What a binder needs at the acidic loop of a DUF5675 protein

The target is a bacterial DUF5675 domain-containing protein; the DUF label marks a family whose function has not been established. The sequence used here may be only one domain of it.

Target sequence: MGCRIKLVRTTETAESFISDLYLNGIKIGYALELPWKDNQEFISCIPAGQYTAFIRKAETSKWSHDTIQLHHVPERSAIQIHRGNFPDDTDGCILPGTSKGQNSVGSSRIALDKIMAAAVDAGIIFVEISEQSK

The site is built mostly from loops. One part is rich in acid and runs from D88 and D89 to D91, ending at G92 and C93. Around it lie a greasy patch formed by L34 and P87, the exposed ring of F42, and the polar or charged residues K62, S77 and H82.

The binder is a nanobody, a small single-domain antibody that touches its target through three loops, CDR1, CDR2 and CDR3. Residues are numbered sequentially along each chain.

Starting binder sequence: QVQLVESGGGLVQPGGSLRLSCAASRSPISRFRVGWYRQAPGKERESVASHGKYGRIEYADSVKGRFTISRDNAKNTVYLQMNSLKPEDTAVYYCTTEIVDLGIFSWGQGTQVTVSS

Computed backbone of the complex, before any changes:
Amino acid sequence: MGCRIKLVRTTETAESFISDLYLNGIKIGYALELPWKDNQEFISCIPAGQYTAFIRKAETSKWSHDTIQLHHVPERSAIQIHRGNFPDDTDGCILPGTSKGQNSVGSSRIALDKIMAAAVDAGIIFVEISEQSK
Amino acid sequence: QVQLVESGGGLVQPGGSLRLSCAASRSPISRFRVGWYRQAPGKERESVASHGKYGRIEYADSVKGRFTISRDNAKNTVYLQMNSLKPEDTAVYYCTTEIVDLGIFSWGQGTQVTVSS
């Protein structure tokens, strides 16, 4: 059985893009990304679409916790789902949370822990990013 | 590949003030979290202050209320205003930029600050 992580992008401001966050079809909170800036490194969220992903172990980086790293993001590298609450905590990675505020998410550790619990031993991890309205 | 050059260090008496500047080149600092670290002899390098791309500022407890970090993206320059200096602030001060998602830092060569009577 796989792990399916889905972001539905709903609210974009000059500083962030907030998504509804689903884990295996169940809404578990929200995600924060940077706004869309033409996929530019360090300032943009990544293109919408479907990605496979893997667990990046804490031992292979400076992070104090495991993360989800996405495969094959066009023109980007090391795009992860990792802890953080504000736009200043990311250069284009995805920040999960259980709540949201103005350009923010809350309780990022708790949300990431839920994701990691589903991802462990899942075999395959999918990350889908879509936009709700245009 | 950001290049960072600090200036403004020197010898100052306790209670005095210094303003450090950090000129950046080869990349705009608007893309990065910027900051100041310091390292006293025999001690580990420690964070002093940081300034996010969207204006979040953090200080070490030991300098809060005395030091002020700022940045001028148009001049590609980072500043540290240090007031009420104490002998404990004696260190080499390094300007930094950080790619926060990767924990990758660029560092200047450092500028010496010495606080003594």
């Amino acid at each position: 059985m796989g792990c399916r992580i889905k972001l539905v992008r709903t609210t974009e401001t000059a500083e962030s893009f907030i998504s509804d966050l689903y884990l295996n079809g169940i809404k578990i909170g929200y995600a924060l990304e940077l706004p869309w800036k033409d996929n530019q490194e360090f300032i943009s969220c990544i293109p919408a679409g479907q990605y496979t992903a893997f667990i990046r172990k804490a031992e292979t980086s400076k992070w104090s916790h495991d993360t989800i790293q996405l495969h094959h993001v066009p023109e980007r590298s090391a795009i992860q789902i990792h802890r953080g609450n504000f736009p200043d905590d990311t250069d284009g990675c995805i920040l999960p949370g259980t709540s949201k505020g103005q350009n923010s998410v809350g309780s990022s550790r708790i949300a990431l822990d839920k994701i990691m619990a589903a991802a462990v031993d899942a075999g395959i991890i999918f990350v889908e990013i879509s936009e709700q309205s245009k | 590949q950001v290049q960072l050059v600090e200036s403004g260090g020197g010898l100052v008496q306790p209670g005095g003030s210094l303003r450090l500047s950090c000129a950046a080149s080869r990349s705009p600092i608007s893309r990065f979290r910027v900051g100041w670290y310091r390292q006293a002899p025999g001690k580990e390098r420690e964070s002093v202050a940081s300034h996010g791309k969207y204006g979040r500022i953090e200080y070490a407890d030991s300098v809060k209320g005395r030091f002020t970090i700022s940045r001028d993206n148009a001049k590609n320059t980072v500043y540290l205003q240090m007031n009420s200096l104490k002998p404990e602030d004696t260190a080499v001060y390094y300007c930094t930029t950080e790619i926060v998602d990767l924990g990758i830092f660029s560092w200047g060569q450092g500028t010496q600050v010495t606080v003594s009577s």

Every structure and every effect on binding described here is computed by a structure prediction model, and none is measured. Each step makes one replacement in the baseline, the best design so far, and a replacement is kept only if it improves on that baseline.

1. What does the binder's CDR3 lose or gain with D to V at position 101? D101 sits among the target's loops: its side chain hydrogen-bonds to H82 and to the backbone of D91, G92 and C93, although its negative charge lies close to that of D91. The replacement scores far below the baseline, so D101 stays. The model cannot place V101 with any confidence. A likely reason is that valine has no polar group to replace those hydrogen bonds.

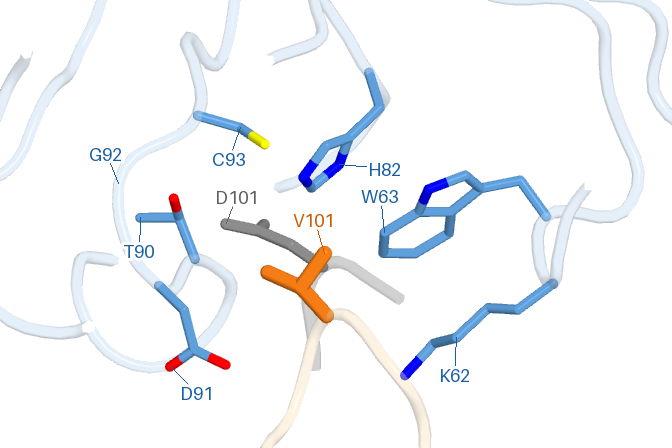
D to V at position 101, with the old side chain in gray, the new one in orange and target residues including H82, T90, D91, G92 and C93 in blue. In every panel, a dashed line is a polar contact in that particular model; the discussion ignores those that don't recur across predictions.

2. Does a large aromatic side chain help next door, with L to Y at position 102? L102, also in CDR3, makes only slight contact with the target's A78 and Q80. The predicted effect is close to nil, and the baseline is unchanged. Y102 does find new partners, resting against F42 and A78 and hydrogen-bonding to the backbone of S77, while D101 gains a hydrogen bond to T90. The contacts do not explain why these additions bring no predicted benefit.

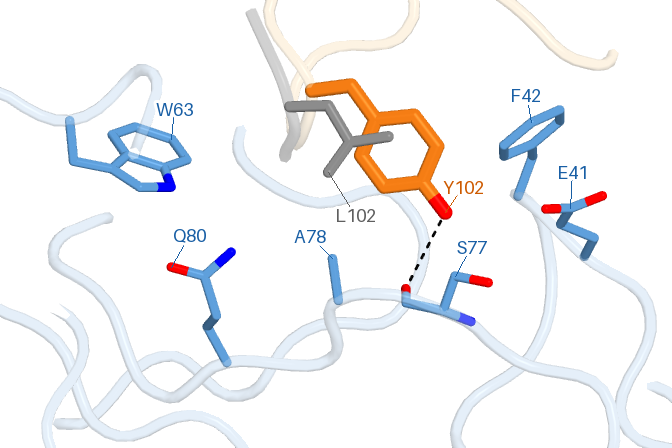
L to Y at position 102, with target residues including F42, S77, A78 and Q80.

3. If the charge at position 101 is kept but the side chain is lengthened, D to E, what follows? D101 has the same dense set of contacts as in step 1. The modelled interaction gets weaker, and D101 stays. E101 keeps many of the old contacts and adds W63, but loses the bond to the backbone of G92. Nearby, R33 loses its hydrogen bond to the backbone of D88, and V100 its contact with D89. Perhaps the extra length disturbs a closely fitted region.

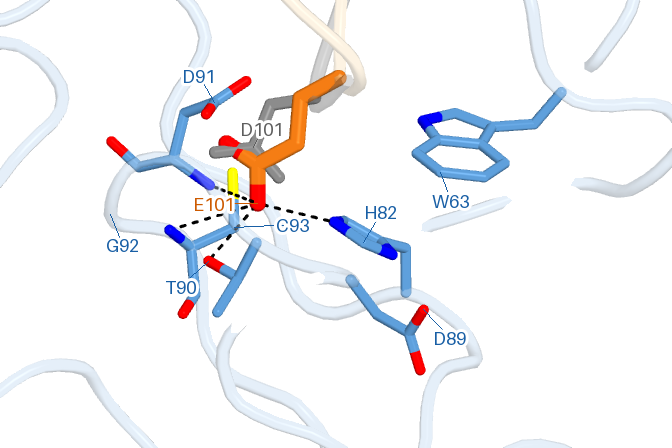
D to E at position 101, with target residues including W63, H82, D89, D91 and G92.

4. What does a long, positively charged side chain do at position 102, L to K? The baseline still has L102, with its slight contact to A78 and Q80. This replacement comes out ahead in the prediction, and K102 joins the baseline. K102 now hydrogen-bonds to the target's S77. Leucine's side chain cannot form such a bond, which may account for the gain.

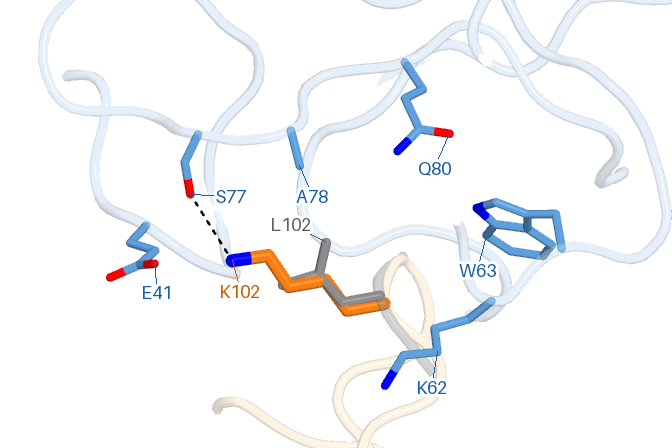
L to K at position 102, with target residues including S77, A78 and Q80.

5. Can the same kind of side chain serve at position 99, I to K? In CDR3 of the baseline, which now carries K102, I99 lies against the target's F42. The replacement is predicted to weaken binding greatly, so I99 stays. Yet K99 still touches F42, its backbone bonds to K62, R31 gains a hydrogen bond to the backbone of E41, and V100 reaches T90 and D91. These contacts do not explain the large drop.

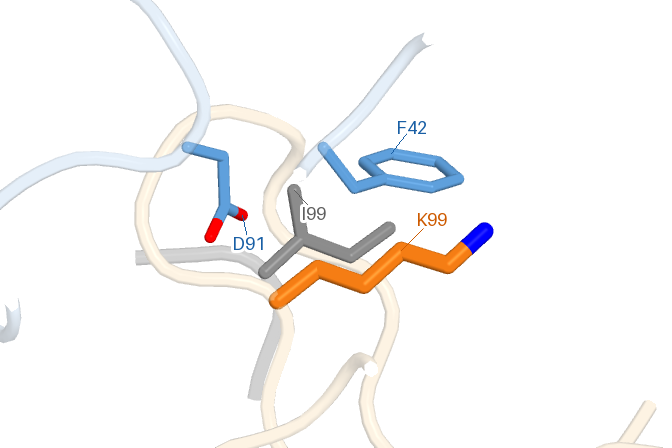
I to K at position 99, with target residues F42 and D91.

6. How does the CDR2 loop respond to Y to R at position 54? Y54 nestles against the target's E15, L34, P87 and D88, while its backbone hydrogen-bonds to D88. The design falls behind the baseline in the prediction, and Y54 stays. R54 keeps L34, P87 and D88 but loses E15. Elsewhere K53 loses its bond to the backbone of T90, and I99 its contact with F42. A charged chain is probably a poorer match than an aromatic ring for the greasy surface of L34 and P87.

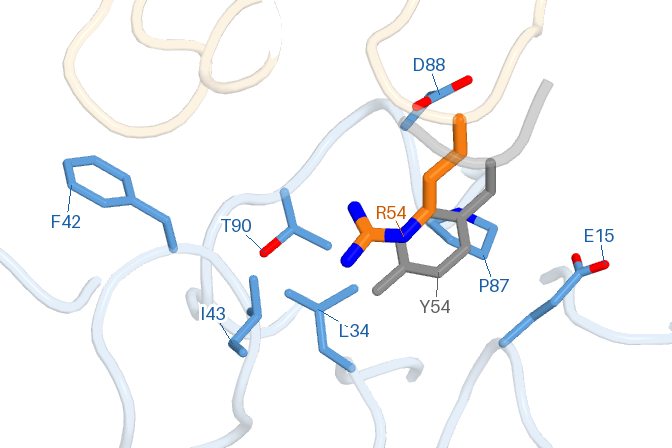
Y to R at position 54, with target residues including E15, L34, P87 and D88.

7. Is the hydroxyl group of Y54 needed, or will Y to F at position 54 do? The tyrosine has the same neighbors as before: E15, L34, P87 and D88. The two designs score about level, so the baseline keeps Y54. F54 touches the same four residues, and the backbone bond to D88 remains. The ring therefore seems to matter more than the hydroxyl, which makes no listed hydrogen bond.

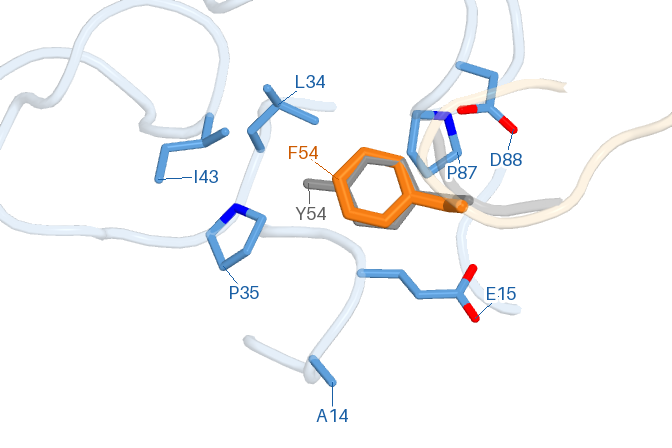
Y to F at position 54, with target residues including E15, L34, P87 and D88.

8. What happens in CDR1 with R to L at position 31? R31 lies against the target's F42 and makes no other listed contact. The modelled interaction gets stronger, and L31 enters the baseline beside K102. L31 touches F42 as well, so the contact list is unchanged. An uncharged, greasy side chain may simply suit the phenylalanine ring better than a charged one.

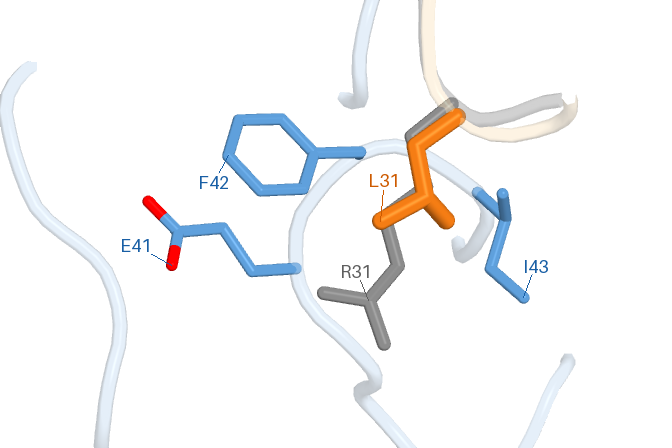
R to L at position 31, with target residues E41, F42 and I43.

9. With K102 in the baseline, what does K to F at position 102 change? K102 holds a hydrogen bond to the target's S77. The replacement scores below the baseline, so K102 stays. F102 rests against A78 instead, and the bond to S77 is gone. Phenylalanine has no polar group in its side chain to restore it, which is a plausible cause.

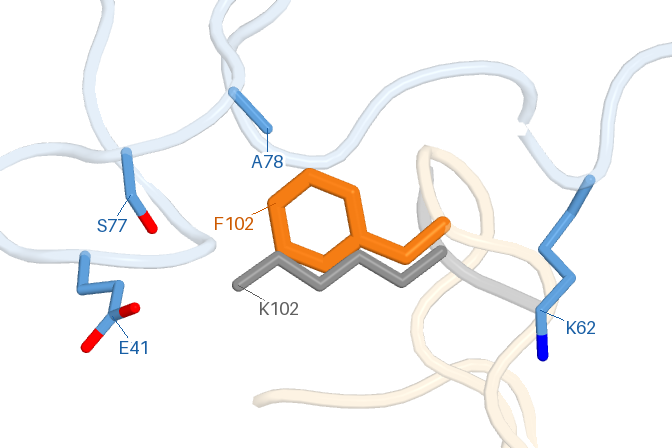
K to F at position 102, with target residues including K62, S77 and A78.

10. Is there room for a side chain in CDR2, with G to N at position 52? G52 sits near the target's D88 and makes only marginal contact with it. The predicted effect is strongly negative, and G52 stays. The model offers no trustworthy placement for N52. Glycine is the smallest residue, so added bulk may be hard to accommodate here.

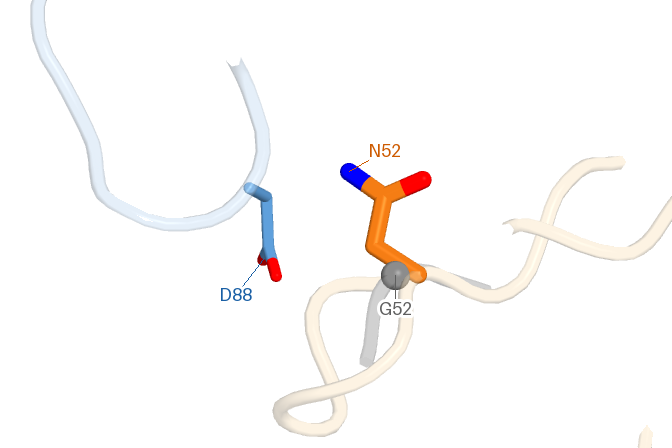
G to N at position 52, with target residue D88.

11. Could a smaller, more polar ring replace the tyrosine, Y to H at position 54? Y54 still covers E15, L34, P87 and D88. The histidine version comes out behind in the prediction, and Y54 remains in place. H54 gains a side-chain hydrogen bond to D88 but no longer touches E15. The new bond evidently does not make up for the change, perhaps because a polar ring suits this greasy surface less well.

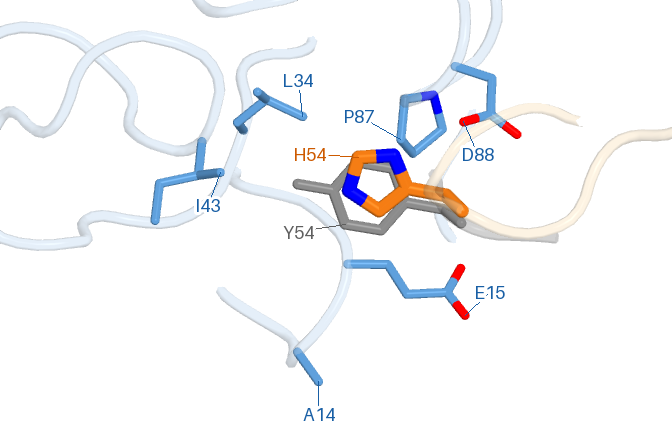
Y to H at position 54, with target residues including E15, L34, P87 and D88.

12. D91 is negative, so what if the charge opposite it is reversed, D to K at position 101? D101 keeps its hydrogen bonds to H82 and to the backbone of D91, G92 and C93. Predicted binding becomes far weaker, and D101 stays. K101 forms a salt bridge with E41 and bonds to the backbone of S77, but it loses H82 and comes close to the like-charged R76. The new salt bridge apparently cannot replace the lost hydrogen bonds.

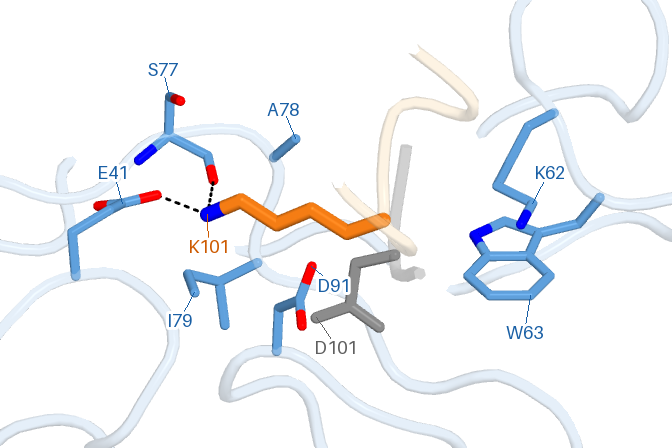
D to K at position 101, with target residues including E41, S77 and D91.

13. What does a longer, negatively charged side chain do at position 52, G to E? As before, G52 has only a marginal contact with D88. The design scores far below the baseline, and the glycine is kept. E52 cannot be placed with confidence either. Bulk is again a likely problem, and here a negative charge is also added near the acidic D88.

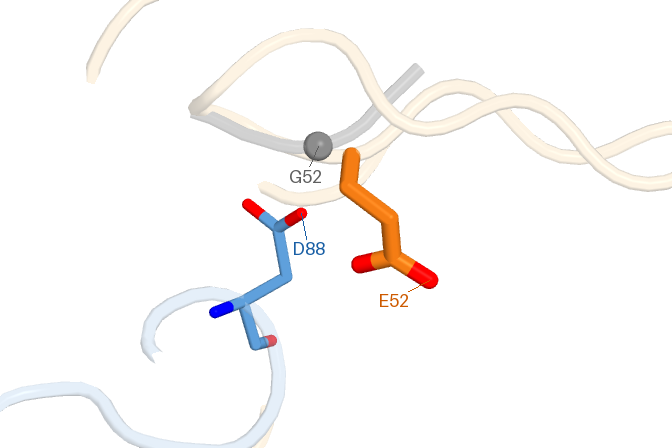
G to E at position 52, with target residue D88.

14. What does E98, at the start of the CDR3 contacts, contribute, judged by E to G at position 98? In the current baseline E98 forms a salt bridge with the target's K62. The predicted effect is negative and large, so E98 stays. G98 has no lasting contact with the target, and D101 loses its bonds to the backbone of G92 and C93. Glycine has no charge to pair with K62, which probably explains part of the loss.

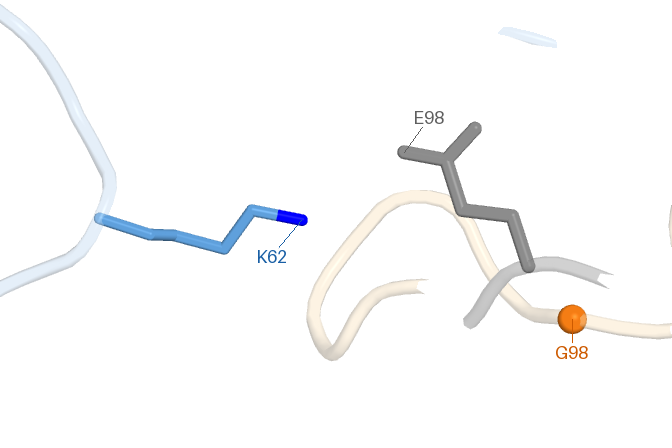
E to G at position 98, with target residue K62.

15. Can a shorter, uncharged side chain stand in for lysine, K to N at position 53? K53, in CDR2, forms a salt bridge with D91, its side chain bonds to the backbone of F42, and its own backbone bonds to D88. The replacement is predicted to weaken binding severely, and K53 stays. Only the backbone bond to D88 survives. Asparagine carries no positive charge to pair with D91, a likely reason for the drop.

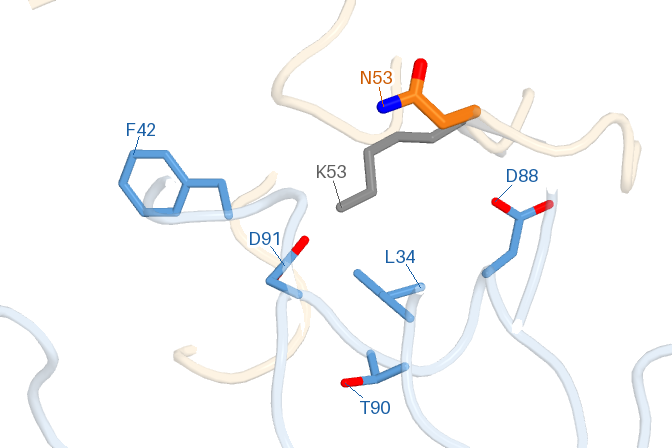
K to N at position 53, with target residues including F42, D88 and D91.

16. Does Y to R at position 54 fare differently now that the baseline carries L31? Y54 keeps its place against E15, L34, P87 and D88. Once more the design lands behind the baseline, this time by a wide margin, and Y54 stays. R54 holds on to L34 and the backbone bond to D88, but loses contact with E15 and P87. As in step 6, a charged chain seems a poor substitute for the ring.

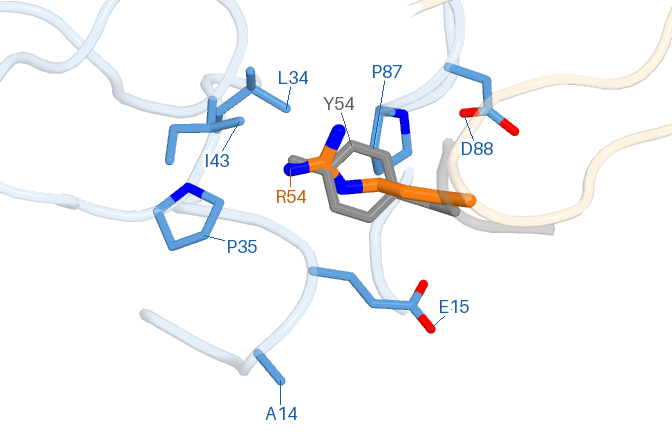
Y to R at position 54 in the later baseline, with target residues including E15, L34, P87 and D88.

17. How does a negative charge perform at position 31, L to D? L31 rests against the target's F42. The modelled interaction gets weaker, and L31 stays. D31 still touches F42, so the contacts alone do not show what is lost. A small charged side chain is probably less at home against a greasy ring than leucine is.

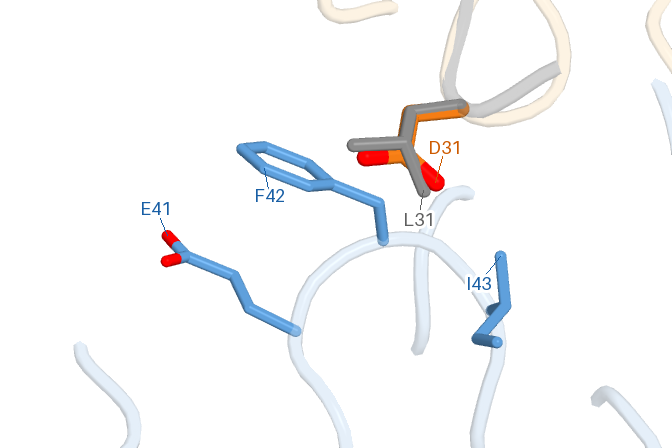
L to D at position 31, with target residues E41, F42 and I43.

18. What does I to K at position 99 do when L31, not R31, is its neighbor in the baseline? I99 lies against F42, as in step 5. This time the replacement is predicted to strengthen binding, and K99 joins the baseline. K99 keeps F42, while V100 moves from D89 to T90 and D91. The two baselines differ only at position 31, so the effect of K99 depends on that residue. With R31 gone, there may be less crowding of positive charge around F42.

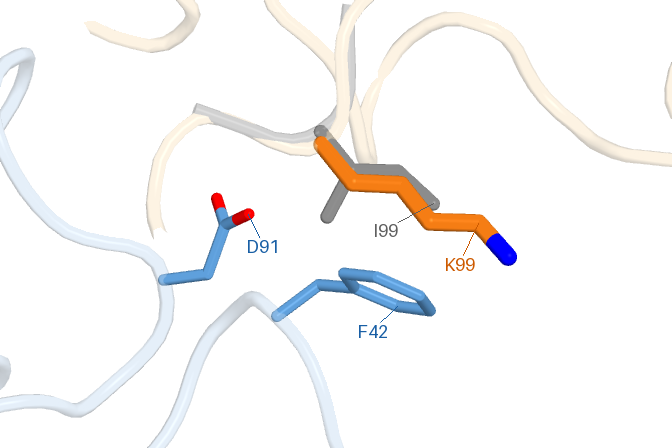
I to K at position 99 in the later baseline, with target residues F42 and D91.

The best design therefore carries three replacements, R to L at position 31, I to K at position 99 and L to K at position 102. It scores far above the starting binder, and the model is confident of its interface.

Final binder sequence: QVQLVESGGGLVQPGGSLRLSCAASRSPISLFRVGWYRQAPGKERESVASHGKYGRIEYADSVKGRFTISRDNAKNTVYLQMNSLKPEDTAVYYCTTEKVDKGIFSWGQGTQVTVSS

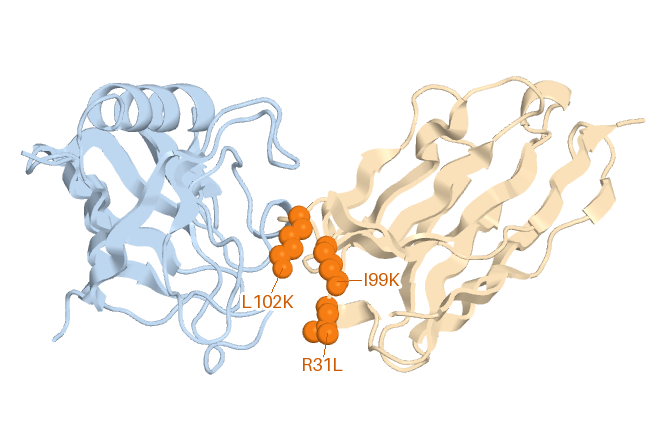
The whole final complex, with the target in pale blue, the binder in pale orange and the side chains that differ from the start as orange spheres.

What does this target want from a binder? The predictions favor aspartate at position 101, where its side chain can bond to H82 and the loop backbone from D91 to C93; valine, glutamate and lysine all do worse. They favor lysine at position 53, whose positive charge pairs with D91, and glutamate at position 98, whose negative charge pairs with K62. Position 54 needs an aromatic ring against L34 and P87: phenylalanine matches tyrosine, while histidine and arginine fall behind.

Around F42, leucine at position 31 is preferred to arginine or aspartate. Lysine at position 99 helps only alongside L31 and is strongly disfavored alongside R31, so these two positions are best chosen together. At position 102 lysine, which can reach S77, is favored over leucine and phenylalanine; tyrosine only equals leucine.

The predictions advise against any side chain at position 52, where both asparagine and glutamate fail badly, and against giving up the charges at 53 and 98. R33, which pairs with D89, and R56, which lies against F86 and D88, also belong to the modelled interface, but no replacement tests them. A new contact is no guarantee of a better score, as Y102 and H54 show, and whether any of these designs truly binds remains unknown.